Client: I have an antibody Fv against a bacterial thioredoxin-like fold domain-containing protein.

Target: MVEIKIFGKKNCAKCQTTKNKFHFFLKEWKVSDKVKVSFYDMDTVDGLAEGAFYGVGEVPTSILEKDGREEARWTGEVPKSEDFKKYLRERP

Starting design: VH: EVKLEESGGGLVQPGGSMKLSCAASGFTFSLYEMDWVRQSPEKGLEWVAEIESKSFNYATNYAESVKGRFTISRDDSRSVVYLQMNNLKPEDTGIYYCTGNYFEYWGQGTTLTVSS VL: DIVLTQSPASLAVSLGQRATISCRASESVTDDEISFMNWFQQKAGQPPKFLIYAASRLESGVPARFSGSGSGTDFSLIIHPVEEDDTAVYFCQQSFQNPVTFGGGTKLEIK

The predicted pose of the binder on its target:
């Protein structure tokens, strides 16, 4: 089970681009049923709590987990398209 | 087959209120973000509001022209998205489309006319 | 807001010929080789229909005579060969940044 955790804010352009890139690749590779995406709004109590648990200090931060184990993390940046290929297309 | 069906449009005076509904079927509604897009001869296609799925904490966003006047909401158990529109202005006149899954699915639209 | 400018506003094309519709964005809608530019077709009395995503990817069920190209700020929708069923208004849309915005539309008529 692949899970993506995106930590961000509503008024954050990079956060929106990150979310949109995940949606694009999930559609492109037809893996929407194999990958769970969760967006955590760091302006909410629940989002802050989840961010603290994962040690998130800036937005956007994206964390990819496979079977509950962290496989990759992108801090303060939009993940590169090659990273999506590496973790979602070739290793779903 | 995916279906989105809007209802609730009509004629209303400036300053009035109206609530639109969009009934969805043929897909797992709770997994997808939903939007309202309106169309008028003067402004063309204009995004109005979005509401994310539960996974995205039902986050909402609004076009600046409707902030504070419009409220988008959803009921996942009934597969319906709503748009409450208050303090309506002539500029709000148009056809209102319900859309889903990042604009892949569209309803037939419901017409709102705001006129004295 | 990212402004999308379509050209021409209208065009008339003979059956079997090529129609080319342009869309220019006020700022780039491309990130790392992915262009967040979509195209929609709207026939009279109908809602918009999704045709192309990511500038060049055809939505399922869309005929291969539709194609898209471009990156950054300059994008094109090409219909070749044009058929009678293609009479519609065509819209570009960026989904790169909020608010999502649409072009003004291009009306295609078949001679």
């Amino acid at each position: 089970m692949v899970e993506i955790k995106i930590f961000g804010k509503k008024n954050c352009a990079k956060c929106q681009t990150t979310k949109n890139k995940f949606h694009f690749f999930l559609k492109e590779w037809k893996v929407s049923d194999k990958v769970k995406v969760s967006f955590y709004d760091m302006d909410t109590v629940d989002g802050l709590a989840e961010g603290a648990f994962y040690g998130v200090g800036e937005v956007p931060t994206s964390i990819l987990e496979k079977d509950g184990r962290e496989e990759a993390r992108w801090t303060g940046e939009v993940p590169k398209s090659e990273d999506f290929k590496k973790y979602l297309r070739e290793r779903p | 087959e995916v279906k989105l069906e809007e209802s609730g449009g009509g004629l209303v005076q400036p300053g009035g209120s109206m609530k639109l509904s969009c009934a969805a079927s043929g897909f797992t509604f709770s997994l997808y973000e939903m939007d309202w897009v309106r169309q008028s001869p003067e402004k063309g296609l204009e995004w109005v509001a979005e509401i994310e799925s539960k996974s995205f904490n039902y986050a909402t966003n609004y076009a600046e022209s409707v902030k504070g006047r419009f409220t988008i909401s959803r009921d996942d158990s009934r597969s319906v998205v709503y748009l409450q529109m208050n303090n309506l202005k002539p500029e709000d006149t148009g056809i209102y489309y319900c859309t889903g899954n990042y604009f892949e699915y569209w309803g037939q639209g419901t017409t709102l006319t705001v006129s004295s | 807001d990212i402004v999308l400018t379509q050209s021409p506003a209208s065009l008339a094309v003979s059956l079997g010929q090529r129609a080319t519709i342009s869309c220019r964005a006020s700022e780039s809608v491309t990130d790392d080789e992915i262009s967040f530019m979509n195209w929609f077709q709207q026939k009279a009395g109908q809602p918009p229909k999704f045709l192309i995503y990511a500038a060049s990817r055809l939505e399922s069920g869309v005929p291969a005579r539709f194609s898209g190209s471009g990156s950054g700020t300059d994008f094109s929708l090409i219909i070749h060969p044009v058929e009678e069923d293609d009479t519609a208004v065509y819209f570009c849309q960026q989904s790169f940044q909020n608010p999502v915005t649409f072009g003004g539309g291009t009306k295609l008529e078949i001679k």

How does it sit?

Consultant: Mostly along a target helix. VL Ile34, Phe36, Tyr53 and Ala54 surround target Phe24, while VH Glu52, VL Asp31 and VH Glu104 pair with target Lys19, Lys21 and Lys27, respectively. CDR-H2 also reaches a target strand around Val37. Numbering runs sequentially along each chain. All structures and binding outcomes here are computed, not measured.

Client: What does VL Ile34→Asn do?

Consultant: The predicted effect is negative. This CDR-L1 isoleucine rests against target Phe24 and Phe25, whereas the asparagine variant cannot be placed reliably. A polar amide probably suits that aromatic patch poorly.

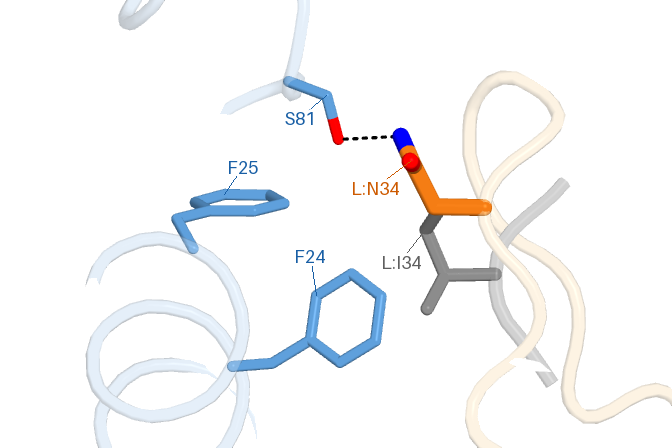
VL Ile34→Asn near target Phe24, Phe25 and Ser81, with the old side chain gray, the new orange and target residues blue. The close-ups each come from a single predicted structure, whose polar contacts are dashed; the text follows the consensus of the predictions, so the two can differ.

Client: And VH Ala59→Asp?

Consultant: The modelled interface improves, making this the incumbent, the best design so far. Neither residue holds a steady target contact from this CDR-H2 position, so the benefit may be indirect: VL Gln97 gains hydrogen bonds to target Thr17 and the Ala13 backbone.

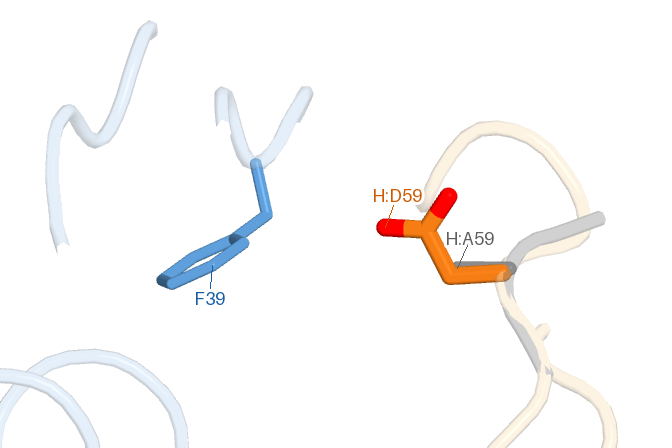
VH Ala59→Asp near target Phe39, with the old binder overlaid on the new pose.

Client: What about VL Ile34→Val?

Consultant: It is predicted to be harmless, with no gain, so the incumbent stays. Valine still meets target Phe24 and Phe25, suggesting that nonpolar character matters more than exact size. The VL Gln97 hydrogen bonds disappear without evident cost, so they are not the whole story.

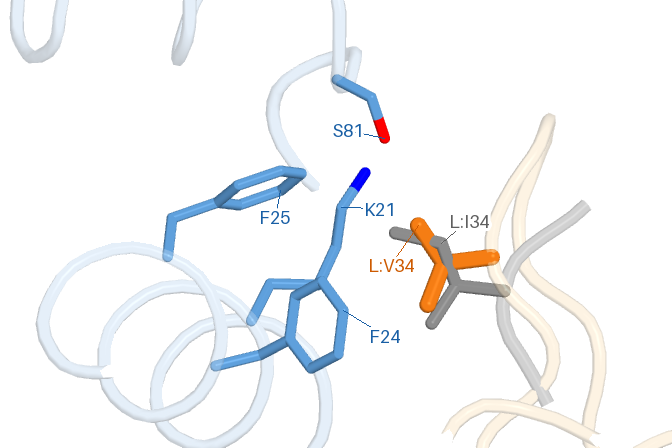
VL Ile34→Val beside target Lys21, Phe24, Phe25 and Ser81.

Client: VH Phe56→Gln?

Consultant: The computed outcome is about the same, and phenylalanine stays. Its ring, in CDR-H2, lies against target Lys19, His23 and Val37. Glutamine instead meets target Ser38 and Phe39, hydrogen bonding to the latter's backbone, apparently an even trade.

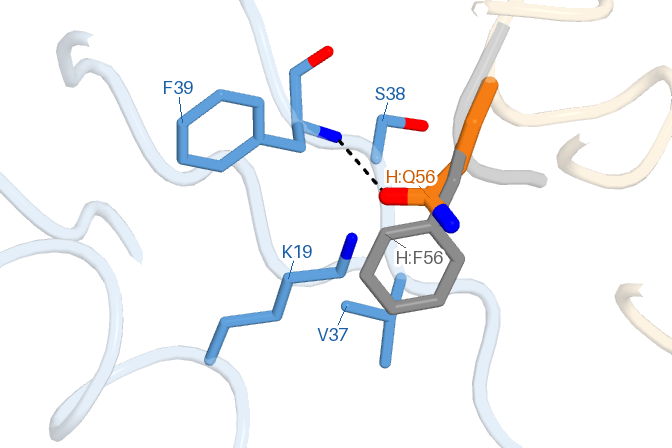
VH Phe56→Gln near target Lys19, Val37, Ser38 and Phe39, with the old binder overlaid on the new pose.

Client: Suppose VH Tyr32→Phe comes with VH Glu52→Leu.

Consultant: The pair is computed to be unfavorable. VH position 32, in CDR-H1, has no stable contact either way. Leucine in CDR-H2 touches target Lys19 and His23 but forfeits the glutamate's salt bridge to the former and hydrogen bond to the latter. That is the likelier cause, though the substitutions are not separated.

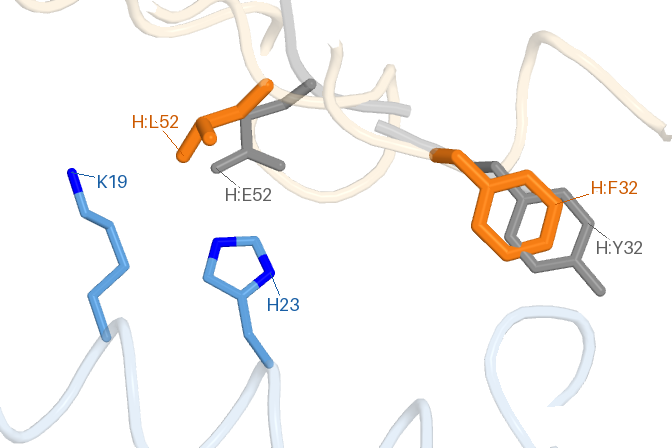
VH Glu52→Leu and VH Tyr32→Phe, shown with target Lys19 and His23.

Client: And VH Glu52→Met alone?

Consultant: The modelled interface deteriorates. Methionine keeps no steady hold on target Lys19 or His23. With nothing else substituted, this suggests that the site wants the carboxylate.

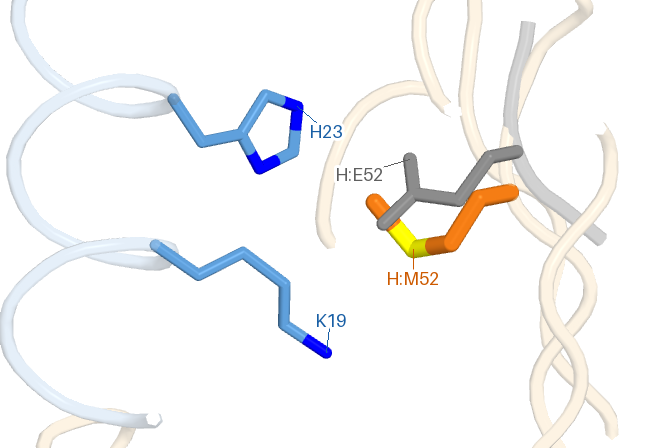
VH Glu52→Met near target Lys19 and His23.

Client: How about VH Glu52→Tyr with VH Ser55→Ile?

Consultant: Together they are predicted to be harmful. Tyrosine leans on target Lys19 and hydrogen bonds to target Asn20. Isoleucine, where serine only grazed the strand, contacts target Ser32 and Val37 and bonds backbone to backbone with Ser38. These additions seem not to repay the lost salt bridge, though isoleucine's own effect is unknown.

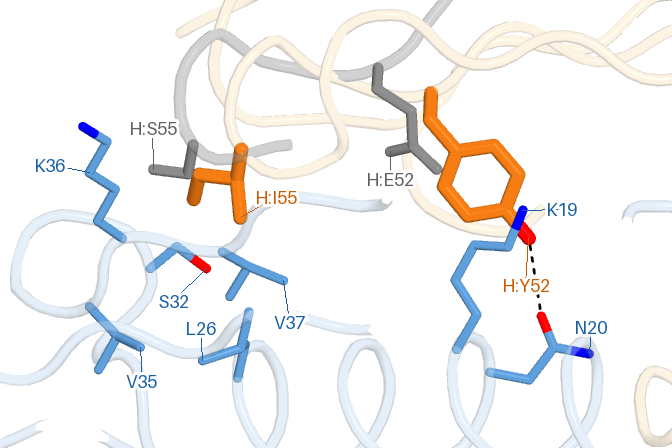
VH Ser55→Ile and VH Glu52→Tyr among target Lys19, Asn20, Ser32 and Val37.

Client: VH Asp59→Ala plus VH Glu104→Asp?

Consultant: Their predicted effect is negative. The shorter CDR-H3 acid still pairs with target Lys27. Restoring alanine undoes the earlier helpful substitution, and the VL Gln97 hydrogen bonds vanish, so the reversion may be responsible.

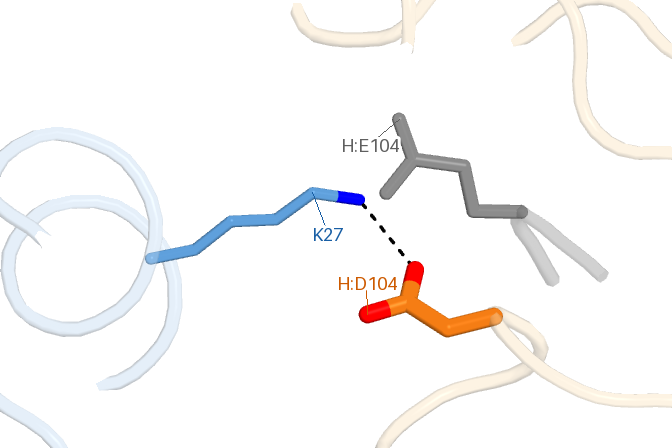
VH Glu104→Asp beside target Lys27.

Client: What happens with VL Ala54→Thr and VL Ser95→Gly?

Consultant: That variant is computed to be unfavorable. Threonine in CDR-L2 still touches target Phe24, but VL Ile34 and Tyr53 lose that ring. Glycine in CDR-L3 drops serine's backbone hydrogen bond to target Asn20. Either crowding by threonine or a looser loop could be to blame.

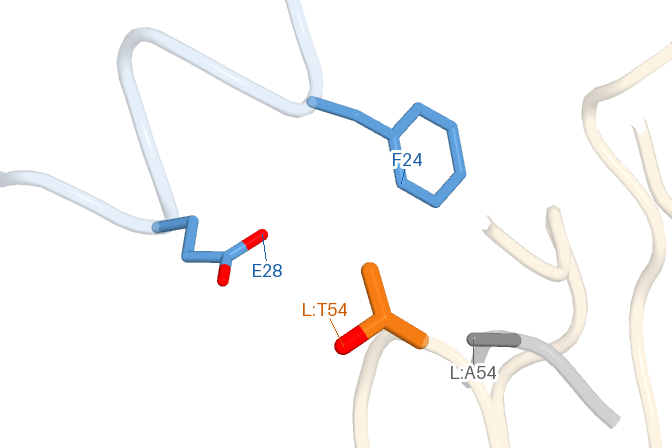
VL Ala54→Thr near target Phe24 and Glu28.

Client: And VH Tyr102→Gln?

Consultant: Here the predicted effect is positive, giving a new incumbent. The CDR-H3 tyrosine simply lies against target His23. Glutamine keeps that contact, hydrogen bonds to the His23 backbone and reaches target Lys27, to which VH Asn101 now also bonds. A slim, flexible amide seems to fit this helix better than a ring.

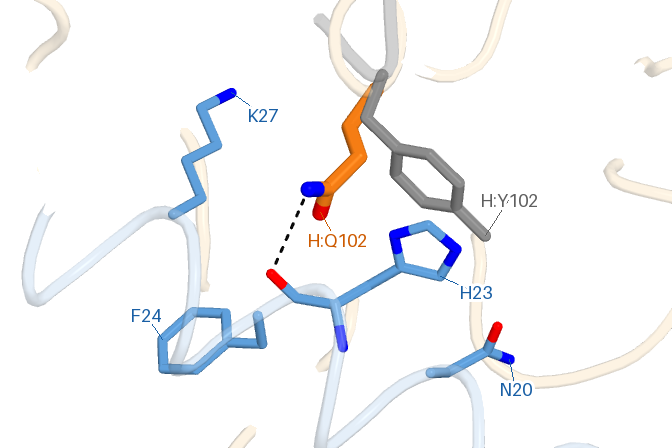
VH Tyr102→Gln among target Asn20, His23, Phe24 and Lys27.

Client: VL Phe96→Lys?

Consultant: It is predicted to be helpful and joins the incumbent. Both CDR-L3 residues touch target Thr17 and bond through their backbone to target Asn20, so local contacts do not explain it. The gain may come from CDR-L1, where VL Asp31 now meets target Val78 and VL Glu33 reaches target Ser81 and Lys85.

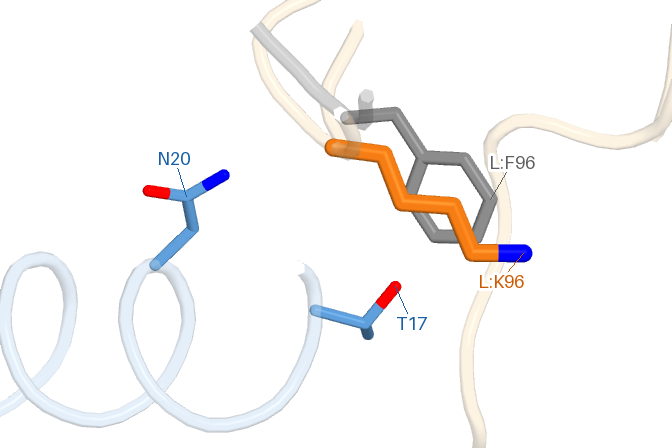
VL Phe96→Lys beside target Thr17 and Asn20.

Client: What about VL Asp31→Gly?

Consultant: The modelled interface deteriorates sharply. Aspartate forms a salt bridge with target Lys21 and nestles against target Thr17 and Val78; glycine only brushes Thr17. Neighboring VL Asp32 also loses its hydrogen bonds to target Ser81, so VL Asp31 probably anchors the loop.

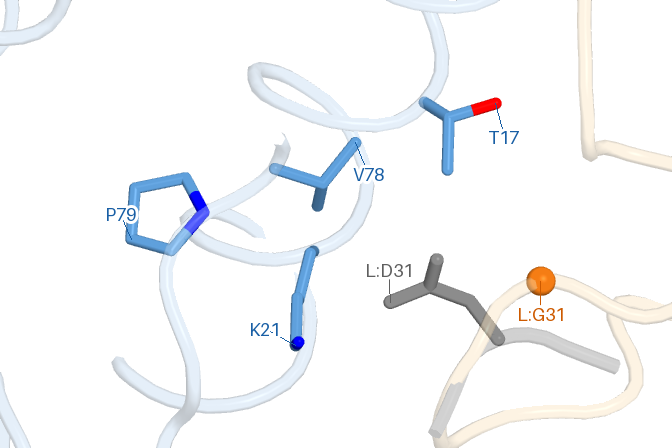
VL Asp31→Gly near target Thr17, Lys21, Val78 and Pro79.

Client: VH Glu33→Asp together with VH Glu50→Asp?

Consultant: The combination is computed to be favorable, and both are carried forward. In CDR-H1, VH Asp33 hydrogen bonds to target His23, which glutamate scarcely reached. VH Asp50 gives up a salt bridge to target Lys19, while VH Ser55 gains bonds to the backbone of target Ser32 and Val35. Shorter acids may let VH settle better, but neither earns the credit alone.

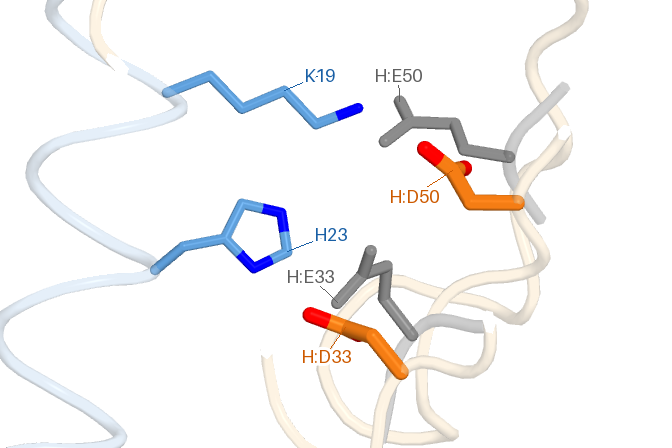
VH Glu33→Asp and VH Glu50→Asp, shown with target Lys19 and His23.

Client: And VH Asp33→Arg?

Consultant: The substitution is predicted to be harmful. The hydrogen bond to target His23 goes, as do those VH Ser55 bonds, and arginine merely skims target Asn20 and His23. A long, positive side chain seems ill-suited to this spot.

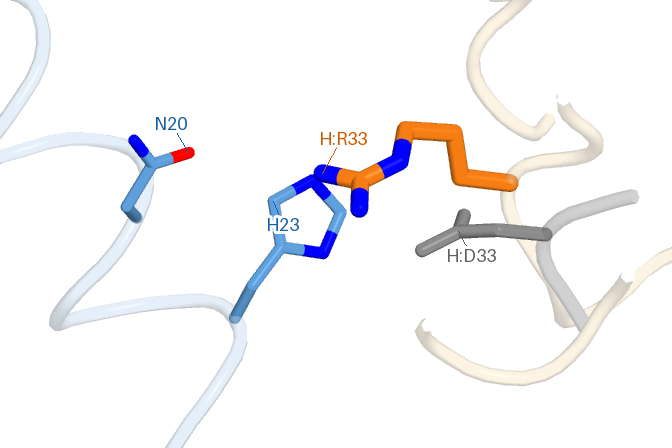
VH Asp33→Arg near target Asn20 and His23.

Client: VH Asn57→Trp?

Consultant: The predicted effect is neutral, so the incumbent stands. This CDR-H2 asparagine hydrogen bonds to target Lys36, Ser38 and the Val37 backbone. Tryptophan keeps a bond to Ser38 and lies across Lys36 and Ser38, with packing apparently offsetting the lost bonds.

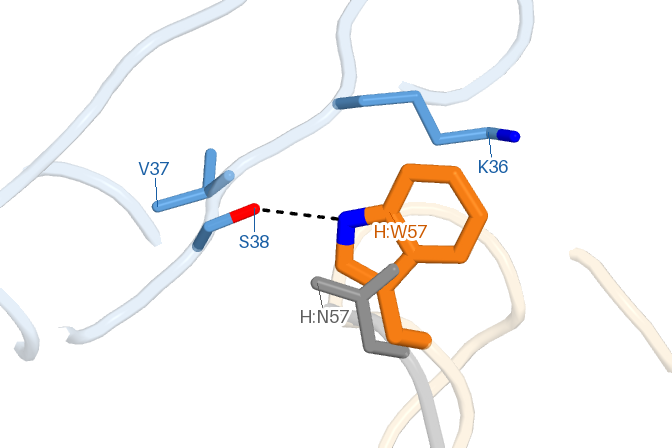
VH Asn57→Trp beside target Lys36, Val37 and Ser38.

Client: What of VH Glu52→Arg with VL Glu33→Phe?

Consultant: The computed effect is strongly negative. Arginine puts a positive charge beside target Lys19, replacing the salt bridge and losing the bond to target His23. Phenylalanine loses the contact with target Ser81. Repulsion fits the other results at VH position 52, though the VL substitution may contribute.

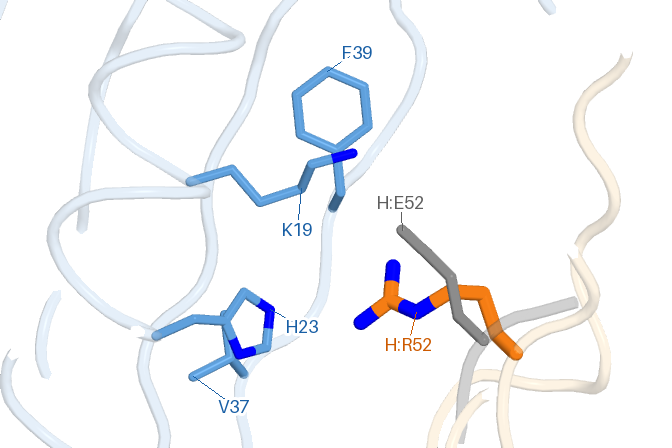
VH Glu52→Arg near target Lys19, His23, Val37 and Phe39, with the old binder overlaid on the new pose.

Client: Which design comes out best?

Consultant: The one carrying VH Glu33→Asp, Glu50→Asp, Ala59→Asp and Tyr102→Gln, plus VL Phe96→Lys. It is predicted to be far better than the start, with a confidently modelled interface.

Final design: VH: EVKLEESGGGLVQPGGSMKLSCAASGFTFSLYDMDWVRQSPEKGLEWVADIESKSFNYDTNYAESVKGRFTISRDDSRSVVYLQMNNLKPEDTGIYYCTGNQFEYWGQGTTLTVSS VL: DIVLTQSPASLAVSLGQRATISCRASESVTDDEISFMNWFQQKAGQPPKFLIYAASRLESGVPARFSGSGSGTDFSLIIHPVEEDDTAVYFCQQSKQNPVTFGGGTKLEIK

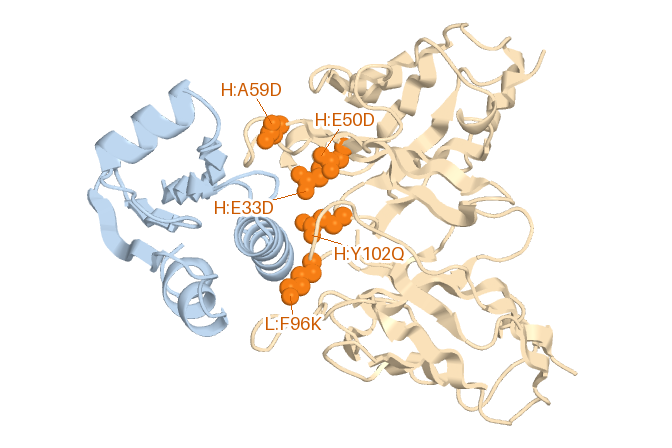
The whole final complex, with the target pale blue, the binder pale orange and side chains that differ from the start as orange spheres.

Client: So what does this target want from a binder?

Consultant: The predictions favor acids facing the lysines of its helix: VH Glu52 at Lys19, joined in the final design by VH Asp59; VL Asp31 at Lys21; and VH Glu104 at Lys27. They favor polar partners for target His23, as VH Asp33 and Gln102 provide, and a nonpolar side chain such as isoleucine or valine at VL position 34, against target Phe24 and Phe25. CDR-L3 holds target Asn20 largely through its backbone, while VH positions 56 and 57 tolerate either an amide or an aromatic ring near the target strand.

The predictions argue against replacing VH Glu52 with an uncharged or positive residue, putting arginine at VH position 33, stripping the side chain from VL Asp31, or setting asparagine against the target's phenylalanines.